# Editing a minibinder against a rice LRR protein

The target is the At1g61320/AtMIF1 LRR domain-containing protein from Oryza, or possibly one domain of it.

Target sequence: RSMNANIKASTIRLFDEKTLQNILTGIPSVLPHVETLYVEVHVKTQMSGFTQSPLKFTQLKCLTLEITFERGSFDRNSVFQLTCLFVAAPFLEDLYLDMYCSLNRCPLDLDDIVDQPHYHLKMVCIFGFCGNTGQVELAKCILRNALILEQMIIDPKGRYRLDGYFGRQEADEKLVPEDIDGVLTIL

Starting minibinder, 68 residues: MKSGRVFSHGGSFYVVLVVEDDDTATIDIRRFDSREEARRALREHGGDVSDDTLASRVARAIRAALER

Computed backbone of the complex, before any changes:
Amino acid sequence: RSMNANIKASTIRLFDEKTLQNILTGIPSVLPHVETLYVEVHVKTQMSGFTQSPLKFTQLKCLTLEITFERGSFDRNSVFQLTCLFVAAPFLEDLYLDMYCSLNRCPLDLDDIVDQPHYHLKMVCIFGFCGNTGQVELAKCILRNALILEQMIIDPKGRYRLDGYFGRQEADEKLVPEDIDGVLTIL
Amino acid sequence: MKSGRVFSHGGSFYVVLVVEDDDTATIDIRRFDSREEARRALREHGGDVSDDTLASRVARAIRAALER
């Protein structure tokens, strides 16, 4: 009812992944002025979210997603849903992905990954880059589509990893060759 | 400023708990299988449960999205 909610920054905590898509499709109408959004979610089975929607985050400049994937819940659909972020937040400038997921090197069939240019994203950080094939493909998608990207930081250590050796190795082998504009920093 | 709202959909009970401070909002959204658990979370949070709160507006938006 309040048309004058002047909320500029919001934190959303989701205990359950089943409401994530519904939150992201509904929030632009409820918090039209939000510029900074922090979303925390635990994915127990399969991620839903970031599908194409008539409502978009037109004021959103900074998005942090803290996502915990229980064993087996980070899959091809999760990668697809995360890449739809470019459609949902077309003016986003900063993206922070704090991910906890298992290592999985199995090839993914990613024919339906969103491949759409983003004209405003300048900074991306992926925390918890363990070298999961889905994470590699997500990072490649960002490098390919974020046309004015100034910096992409890959942090292989994450919340629960002590040294990040394999993630760092995968980033060196799979992402460095894709870094045509020299924006990649591997920690 | 605290607000909260409980609603049901598809056999589940959803709780929206909001704390507003200046131009910021923290929004906790939880799903329960039992109405009692949802109402306990609302009681422990406290705050305004009227229809014109941010929690109520968020709850309506989520419910509308769930029905699509």

The site comprises a target strand from A9 to L14, a helical stretch from K18 to V30, and adjoining loops. The binder's third strand pairs with the target strand through backbone hydrogen bonds, while its second helix rests against the helical stretch.

All structures here are generated by a model, and the effects on binding are predicted from them, not measured. Each round edits the working design, meaning the best binder so far, and edits carry forward only where stated.

## Round 1: V49->T and L66->M

Binder loop residue V49 has no lasting target contact, and L66 in the second helix touches target N22. What do threonine and methionine do in their places?

Prediction: Expected affinity is essentially unchanged. T49 stays out of the interface, and M66 reaches target T19 as well as N22, suggesting that either flexible hydrophobic side chain can serve at 66.

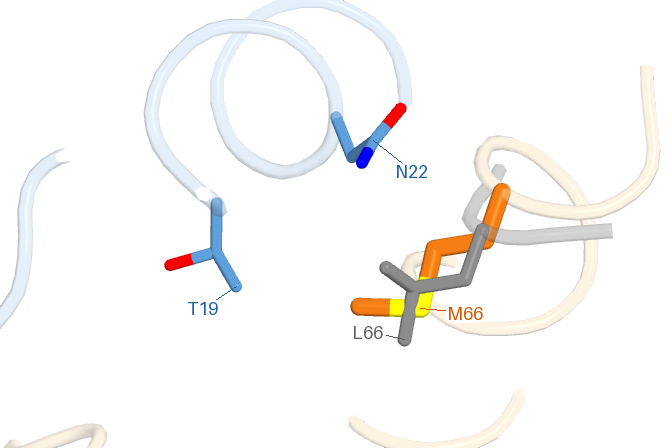
L66->M beside target T19 and N22, with the old side chain gray, the new one orange and target residues blue. The close-ups each come from a single predicted structure, whose polar contacts are dashed; the text follows the consensus of the predictions, so the two can differ.

## Round 2: A25->I and I29->E

In the binder's pairing strand, A25 touches target I7, and I29 meets target L14 and I23. What if they become isoleucine and glutamate?

Prediction: The calculation strongly disfavors the pair, and no reliable binding arrangement emerges. Glutamate may be costly to bury among hydrophobic residues, and branched isoleucine may disturb the pairing at 25.

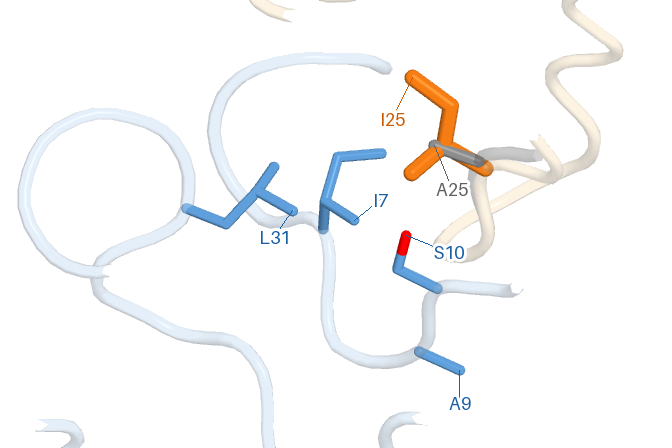
A25->I with target I7, A9, S10 and L31.

## Round 3: V6->P and I62->L

V6, in the binder's first strand, makes no regular target contact, while helix residue I62 lies against target I23. How do proline and leucine fare?

Prediction: They are expected to reduce affinity. L62 touches target T19 and I23, but binder A61 loses target G26. Leucine might shift the helix, or proline, lacking a backbone NH, might weaken the binder's sheet.

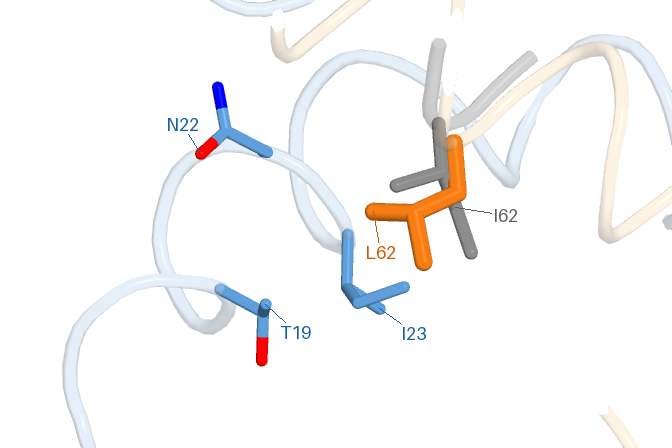
I62->L near target T19, N22 and I23.

## Round 4: E20->L and V58->Y

Binder E20, in the second strand, grazes target I7, and helix residue V58 grazes target V30. What follows from leucine and tyrosine here?

Prediction: A large reduction in affinity is expected. Both new residues make fuller contact with those partners, and binder T24 gains target A9, yet A61 leaves target G26. Bulky tyrosine may wedge the helices apart, though its effect is not isolated.

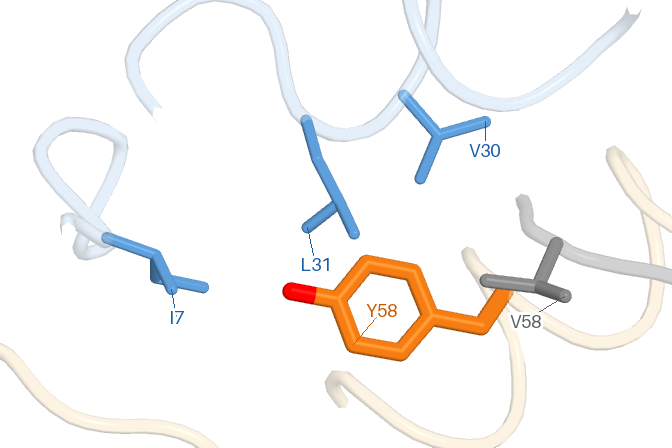
V58->Y with target I7, V30 and L31.

## Round 5: R31->K and R57->L

Binder strand residue R31 forms a salt bridge with target D16 but also touches the similarly charged target K18. Helix residue R57 meets target V30. How do lysine and leucine compare?

Prediction: The calculation has no clear preference. K31 keeps the salt bridge, as suits a conserved charge, and L57 contacts target M3 in place of V30.

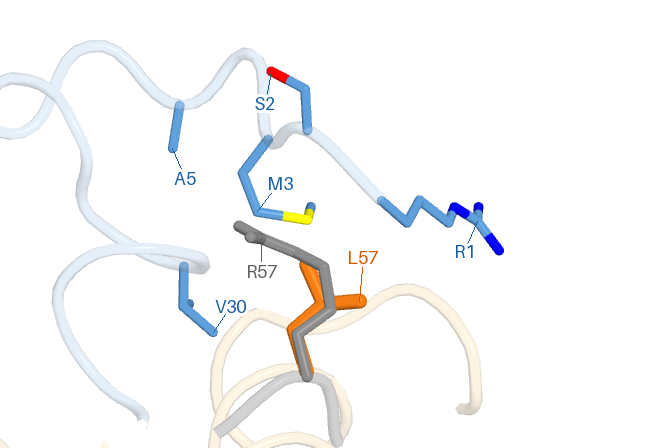
R57->L near target M3, A5 and V30.

## Round 6: A25->K and D28->N

Along the pairing strand, binder A25 sits against target I7, and D28 forms a salt bridge with target R13. What happens with lysine and asparagine?

Prediction: This variant is heavily disfavored by the calculation and cannot be placed with confidence. A charge beside hydrophobic target I7 is a plausible cause, and neutralizing binder 28 may contribute.

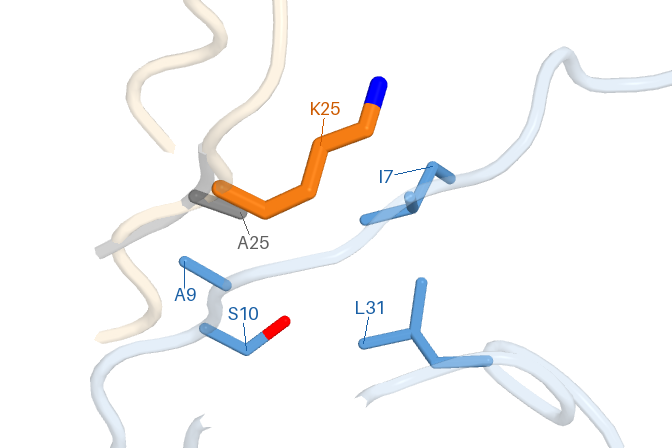
A25->K among target I7, A9, S10 and L31.

## Round 7: A25->F and L54->W

Besides touching target I7, binder A25 hydrogen-bonds through its backbone to target A9, S10 and T11. Helix residue L54 meets target L31. What if both become aromatic?

Prediction: The edits are expected to reduce affinity. Both rings contact target I7 and L31, and binder W54 and R57 reach target M3. However, binder 23 loses its backbone bonds to target K8 and A9, 25 loses its bond to A9, and A61 parts from target G26. The added bulk seems to pry open the end of the strand pairing.

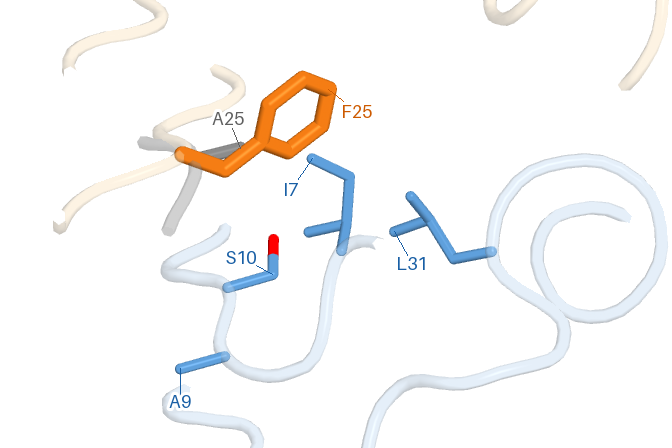
A25->F alongside target I7, A9, S10 and L31.

## Round 8: I29->Y and R31->P

Binder I29 rests on target L14 and I23, and R31 lies near the opposite charges of target D16 and K18. What do tyrosine and proline do to this strand?

Prediction: The calculation favors the pair, and both join the working design. Y29 keeps the old contacts and adds target T19, while P31 has no steady partner. Binder Y14 loses target T19, and D28 loses target R13. Broader packing by the ring or relief of repulsion from target K18 could outweigh those losses.

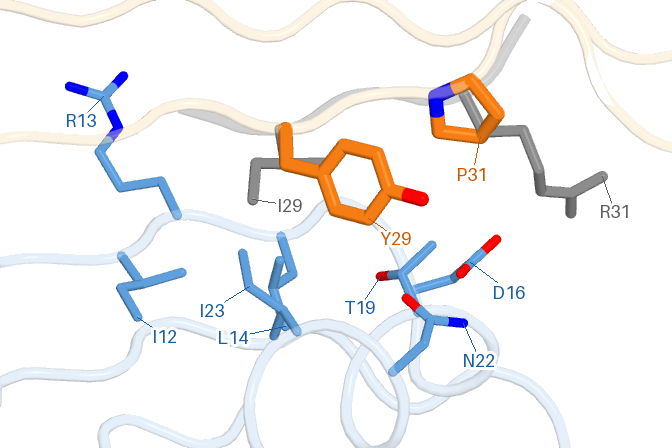
I29->Y and R31->P with target L14, D16, T19 and I23.

## Round 9: I27->M and L66->Y

Binder I27 pairs its backbone with target T11 and R13, and helix residue L66 touches target N22. How are methionine and tyrosine received?

Prediction: They are expected to reduce affinity sharply, and the modelled placement is unreliable. Methionine lacks isoleucine's strand-favoring branch and tyrosine may crowd the helix end, but no contacts are available to tell.

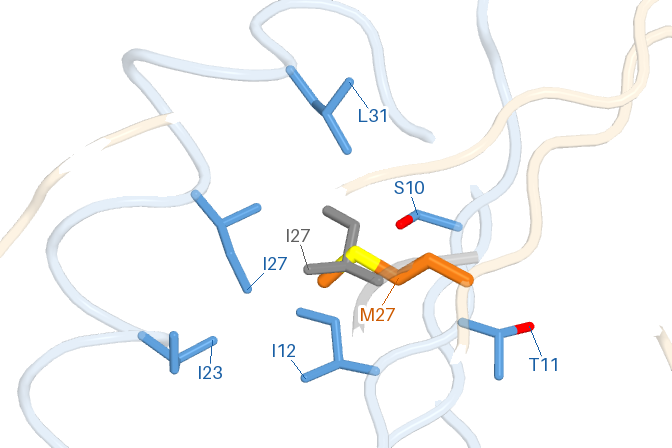
Binder I27->M near target T11, I12, I23 and I27.

## Round 10: Y29->V and V49->T

Binder Y29 spans target L14, T19 and I23, while loop residue V49 has no regular partner. What comes of valine at 29 and threonine at 49?

Prediction: Computed binding stays about level, so the working design keeps Y29 and V49. T49 remains uninvolved. V29 gives up target T19, but binder Y14 regains it and D28 recovers its salt bridge to target R13. These may compensate, so tyrosine appears dispensable at this stage.

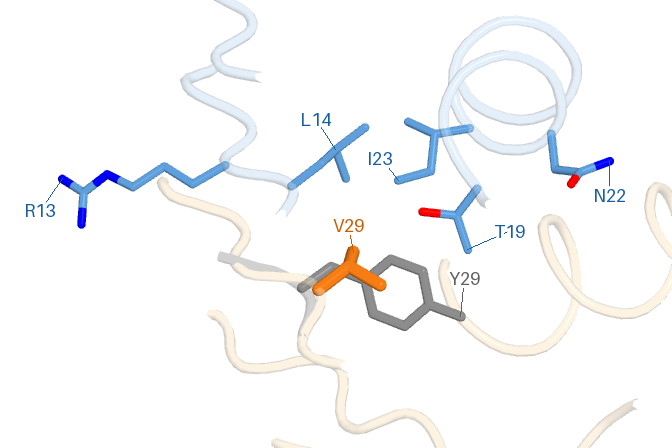
Y29->V beside target L14, T19 and I23.

## Round 11: T26->D and V58->I

Binder strand residue T26 touches target T11, and helix residue V58 now lies against target I27. What is the effect of aspartate and isoleucine?

Prediction: The pair is expected to enhance affinity and is carried forward. I58 covers target I27 and V30, whereas D26 only brushes target T11 and R13. Target N22 trades contact with binder A65 for I62 and Y29, hydrogen-bonding to the latter. Isoleucine's extra carbon may fill a hydrophobic gap, and aspartate may complement the charge of target R13.

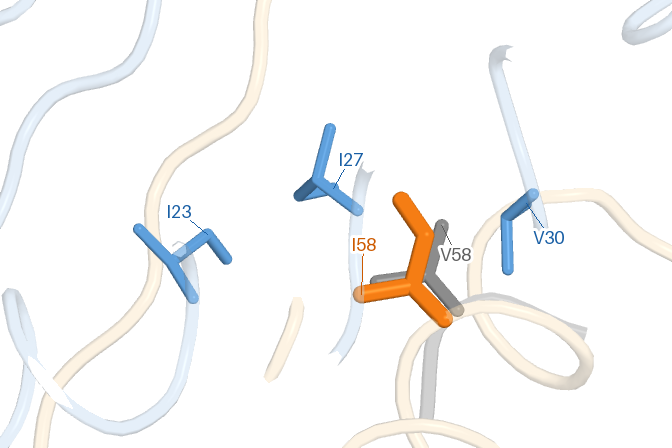
V58->I with target I23, I27 and V30.

## Round 12: E20->S and Y29->H

Binder E20 skims target M3, N4 and I7, while Y29 contacts target L14, T19, N22 and I23. What if these strand residues become serine and histidine?

Prediction: The calculation disfavors this by a wide margin and yields no trustworthy complex. Polar histidine may suit the hydrophobic patch poorly, echoing glutamate in round 2, though serine could share responsibility.

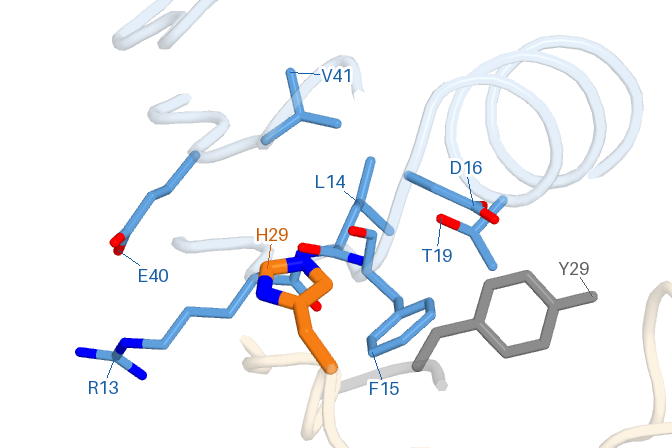
Y29->H laid onto the earlier design's pose, near target R13, L14 and T19.

## Round 13: A25->P and D52->E

Binder A25 pairs its backbone with target A9 and T11, and loop residue D52 makes no persistent contact. Where do proline and glutamate lead?

Prediction: Greatly reduced affinity is expected, with no dependable binding arrangement. Proline cannot donate the backbone hydrogen bond that strand pairing uses, making it a likelier cause than the conservative loop edit.

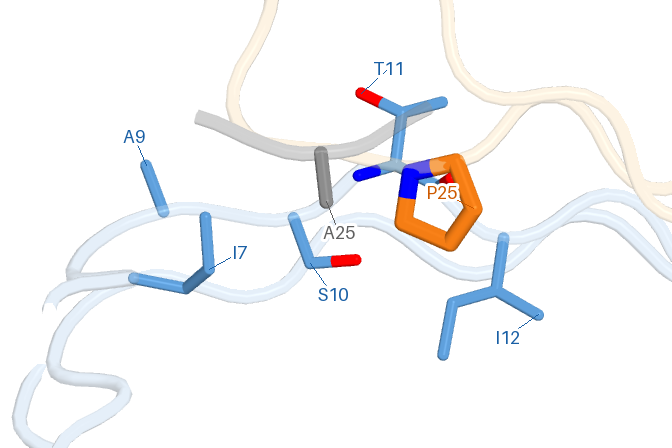
A25->P superimposed on the earlier design's pose, with target I7, A9, S10 and T11.

## Round 14: D23->E and D28->W

Binder loop residue D23 touches target K8 and bonds to the backbone of target K8 and A9. Strand residue D28 scarcely reaches target R13. How do glutamate and tryptophan perform?

Prediction: Together they are favored by the calculation, and the working design takes both. E23 preserves the old contacts and extends to target N6, while W28 lies against target R13. Glutamate's reach may help, as may an aromatic ring beside arginine's positive charge.

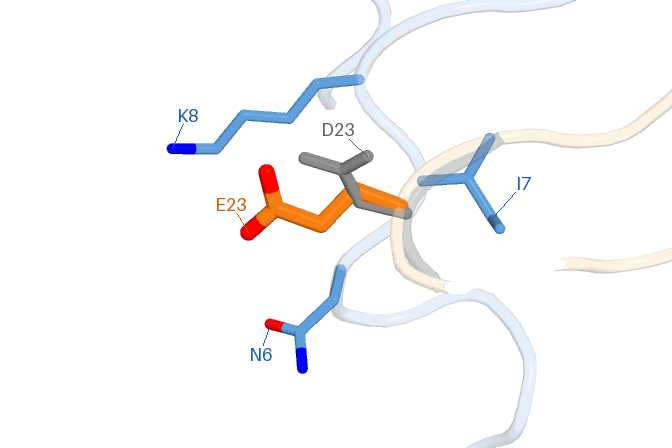
D23->E next to target N6, I7 and K8.

## Round 15: Y29->I and P31->E

Binder Y29 touches target L14, T19 and I23 and hydrogen-bonds to N22, and P31 now rests on target F15. What happens with isoleucine at 29 and glutamate at 31?

Prediction: The calculation disfavors the combination. I29 lets go of target T19 and N22, which binder Y14 and A65 pick up. E31 forms a salt bridge with target K18 but sits near the negative target D16. Either charge at 31 apparently meets some repulsion, and losing tyrosine's hydrogen bond may add to the cost.

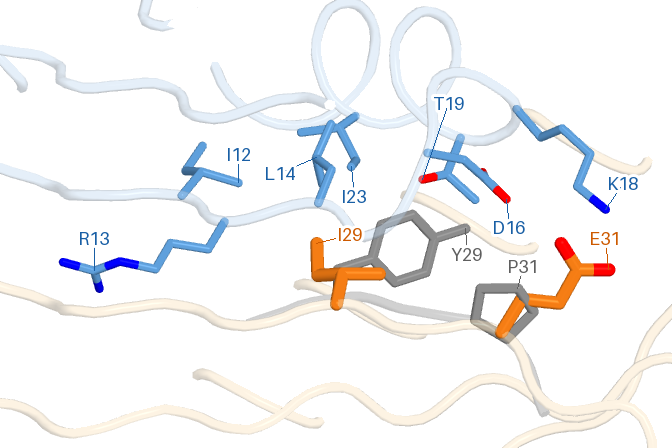
Y29->I and P31->E with target L14, D16, K18 and I23.

## Round 16: I27->V and R57->L

Binder strand residue I27 lies against target I12. Helix residue R57 touches target V30 and hydrogen-bonds to target N4. What do valine and leucine bring?

Prediction: They are expected to reduce affinity severely, leaving the binder's placement uncertain. Since R57->L is tolerated in round 5, suspicion falls on lost packing at 27, although R57 has since gained its bond to target N4.

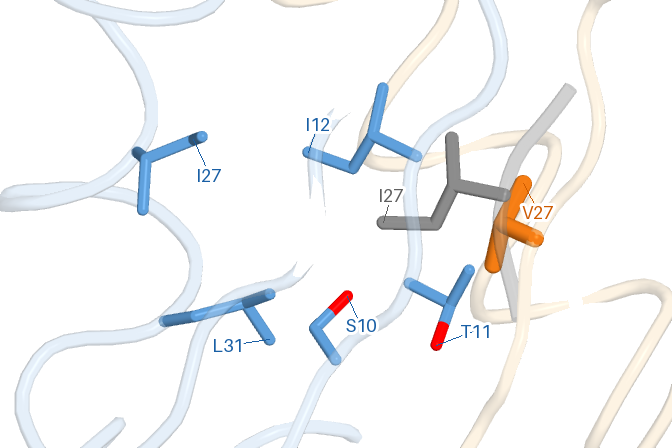
Binder I27->V near target T11, I12, I27 and L31.

## The resulting design

The best design overall comes from round 14 and carries D23->E, T26->D, D28->W, I29->Y, R31->P and V58->I. The calculation strongly favors it over the start and models its interface with confidence.

Final sequence: MKSGRVFSHGGSFYVVLVVEDDETADIWYRPFDSREEARRALREHGGDVSDDTLASRIARAIRAALER

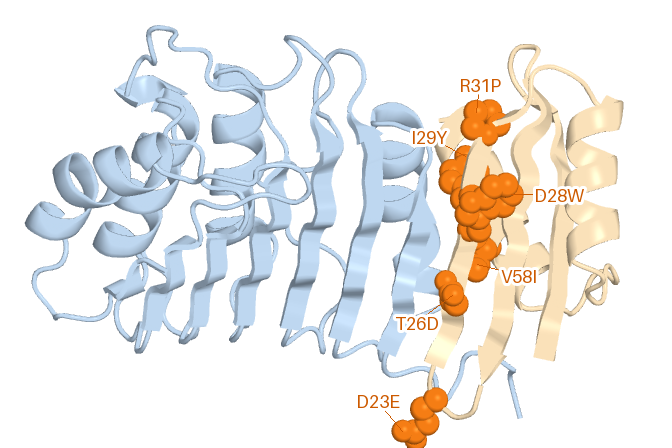
The whole final complex, with the target pale blue, the binder pale orange and side chains that differ from the start as orange spheres.

## What does this target want from a binder?

The predictions favor intact backbone pairing from binder 23, 25, 27 and 29 to the target stretch from K8 to R13. Alanine at 25 and isoleucine at 27 look worth keeping, as every variant replacing either is disfavored. Position 29 appears to need a hydrophobic surface for target L14 and I23, with tyrosine also reaching T19 and N22.

Around that core, the favored design has glutamate at 23, proline at 31 against target F15, and two partners for target R13: a salt bridge from D26 and the ring of W28. On the binder helix, the predictions favor medium-sized aliphatic side chains, with L54 on target L31, I58 on target I27 and V30, and I62 on target N22 and I23.

Because edits come in pairs, single-position preferences remain inferences. Within that limit, the predictions argue against proline or larger side chains at 25, glutamate or histidine at 29, a charge at 31, and large rings at 54 or 58, even when those rings add contacts.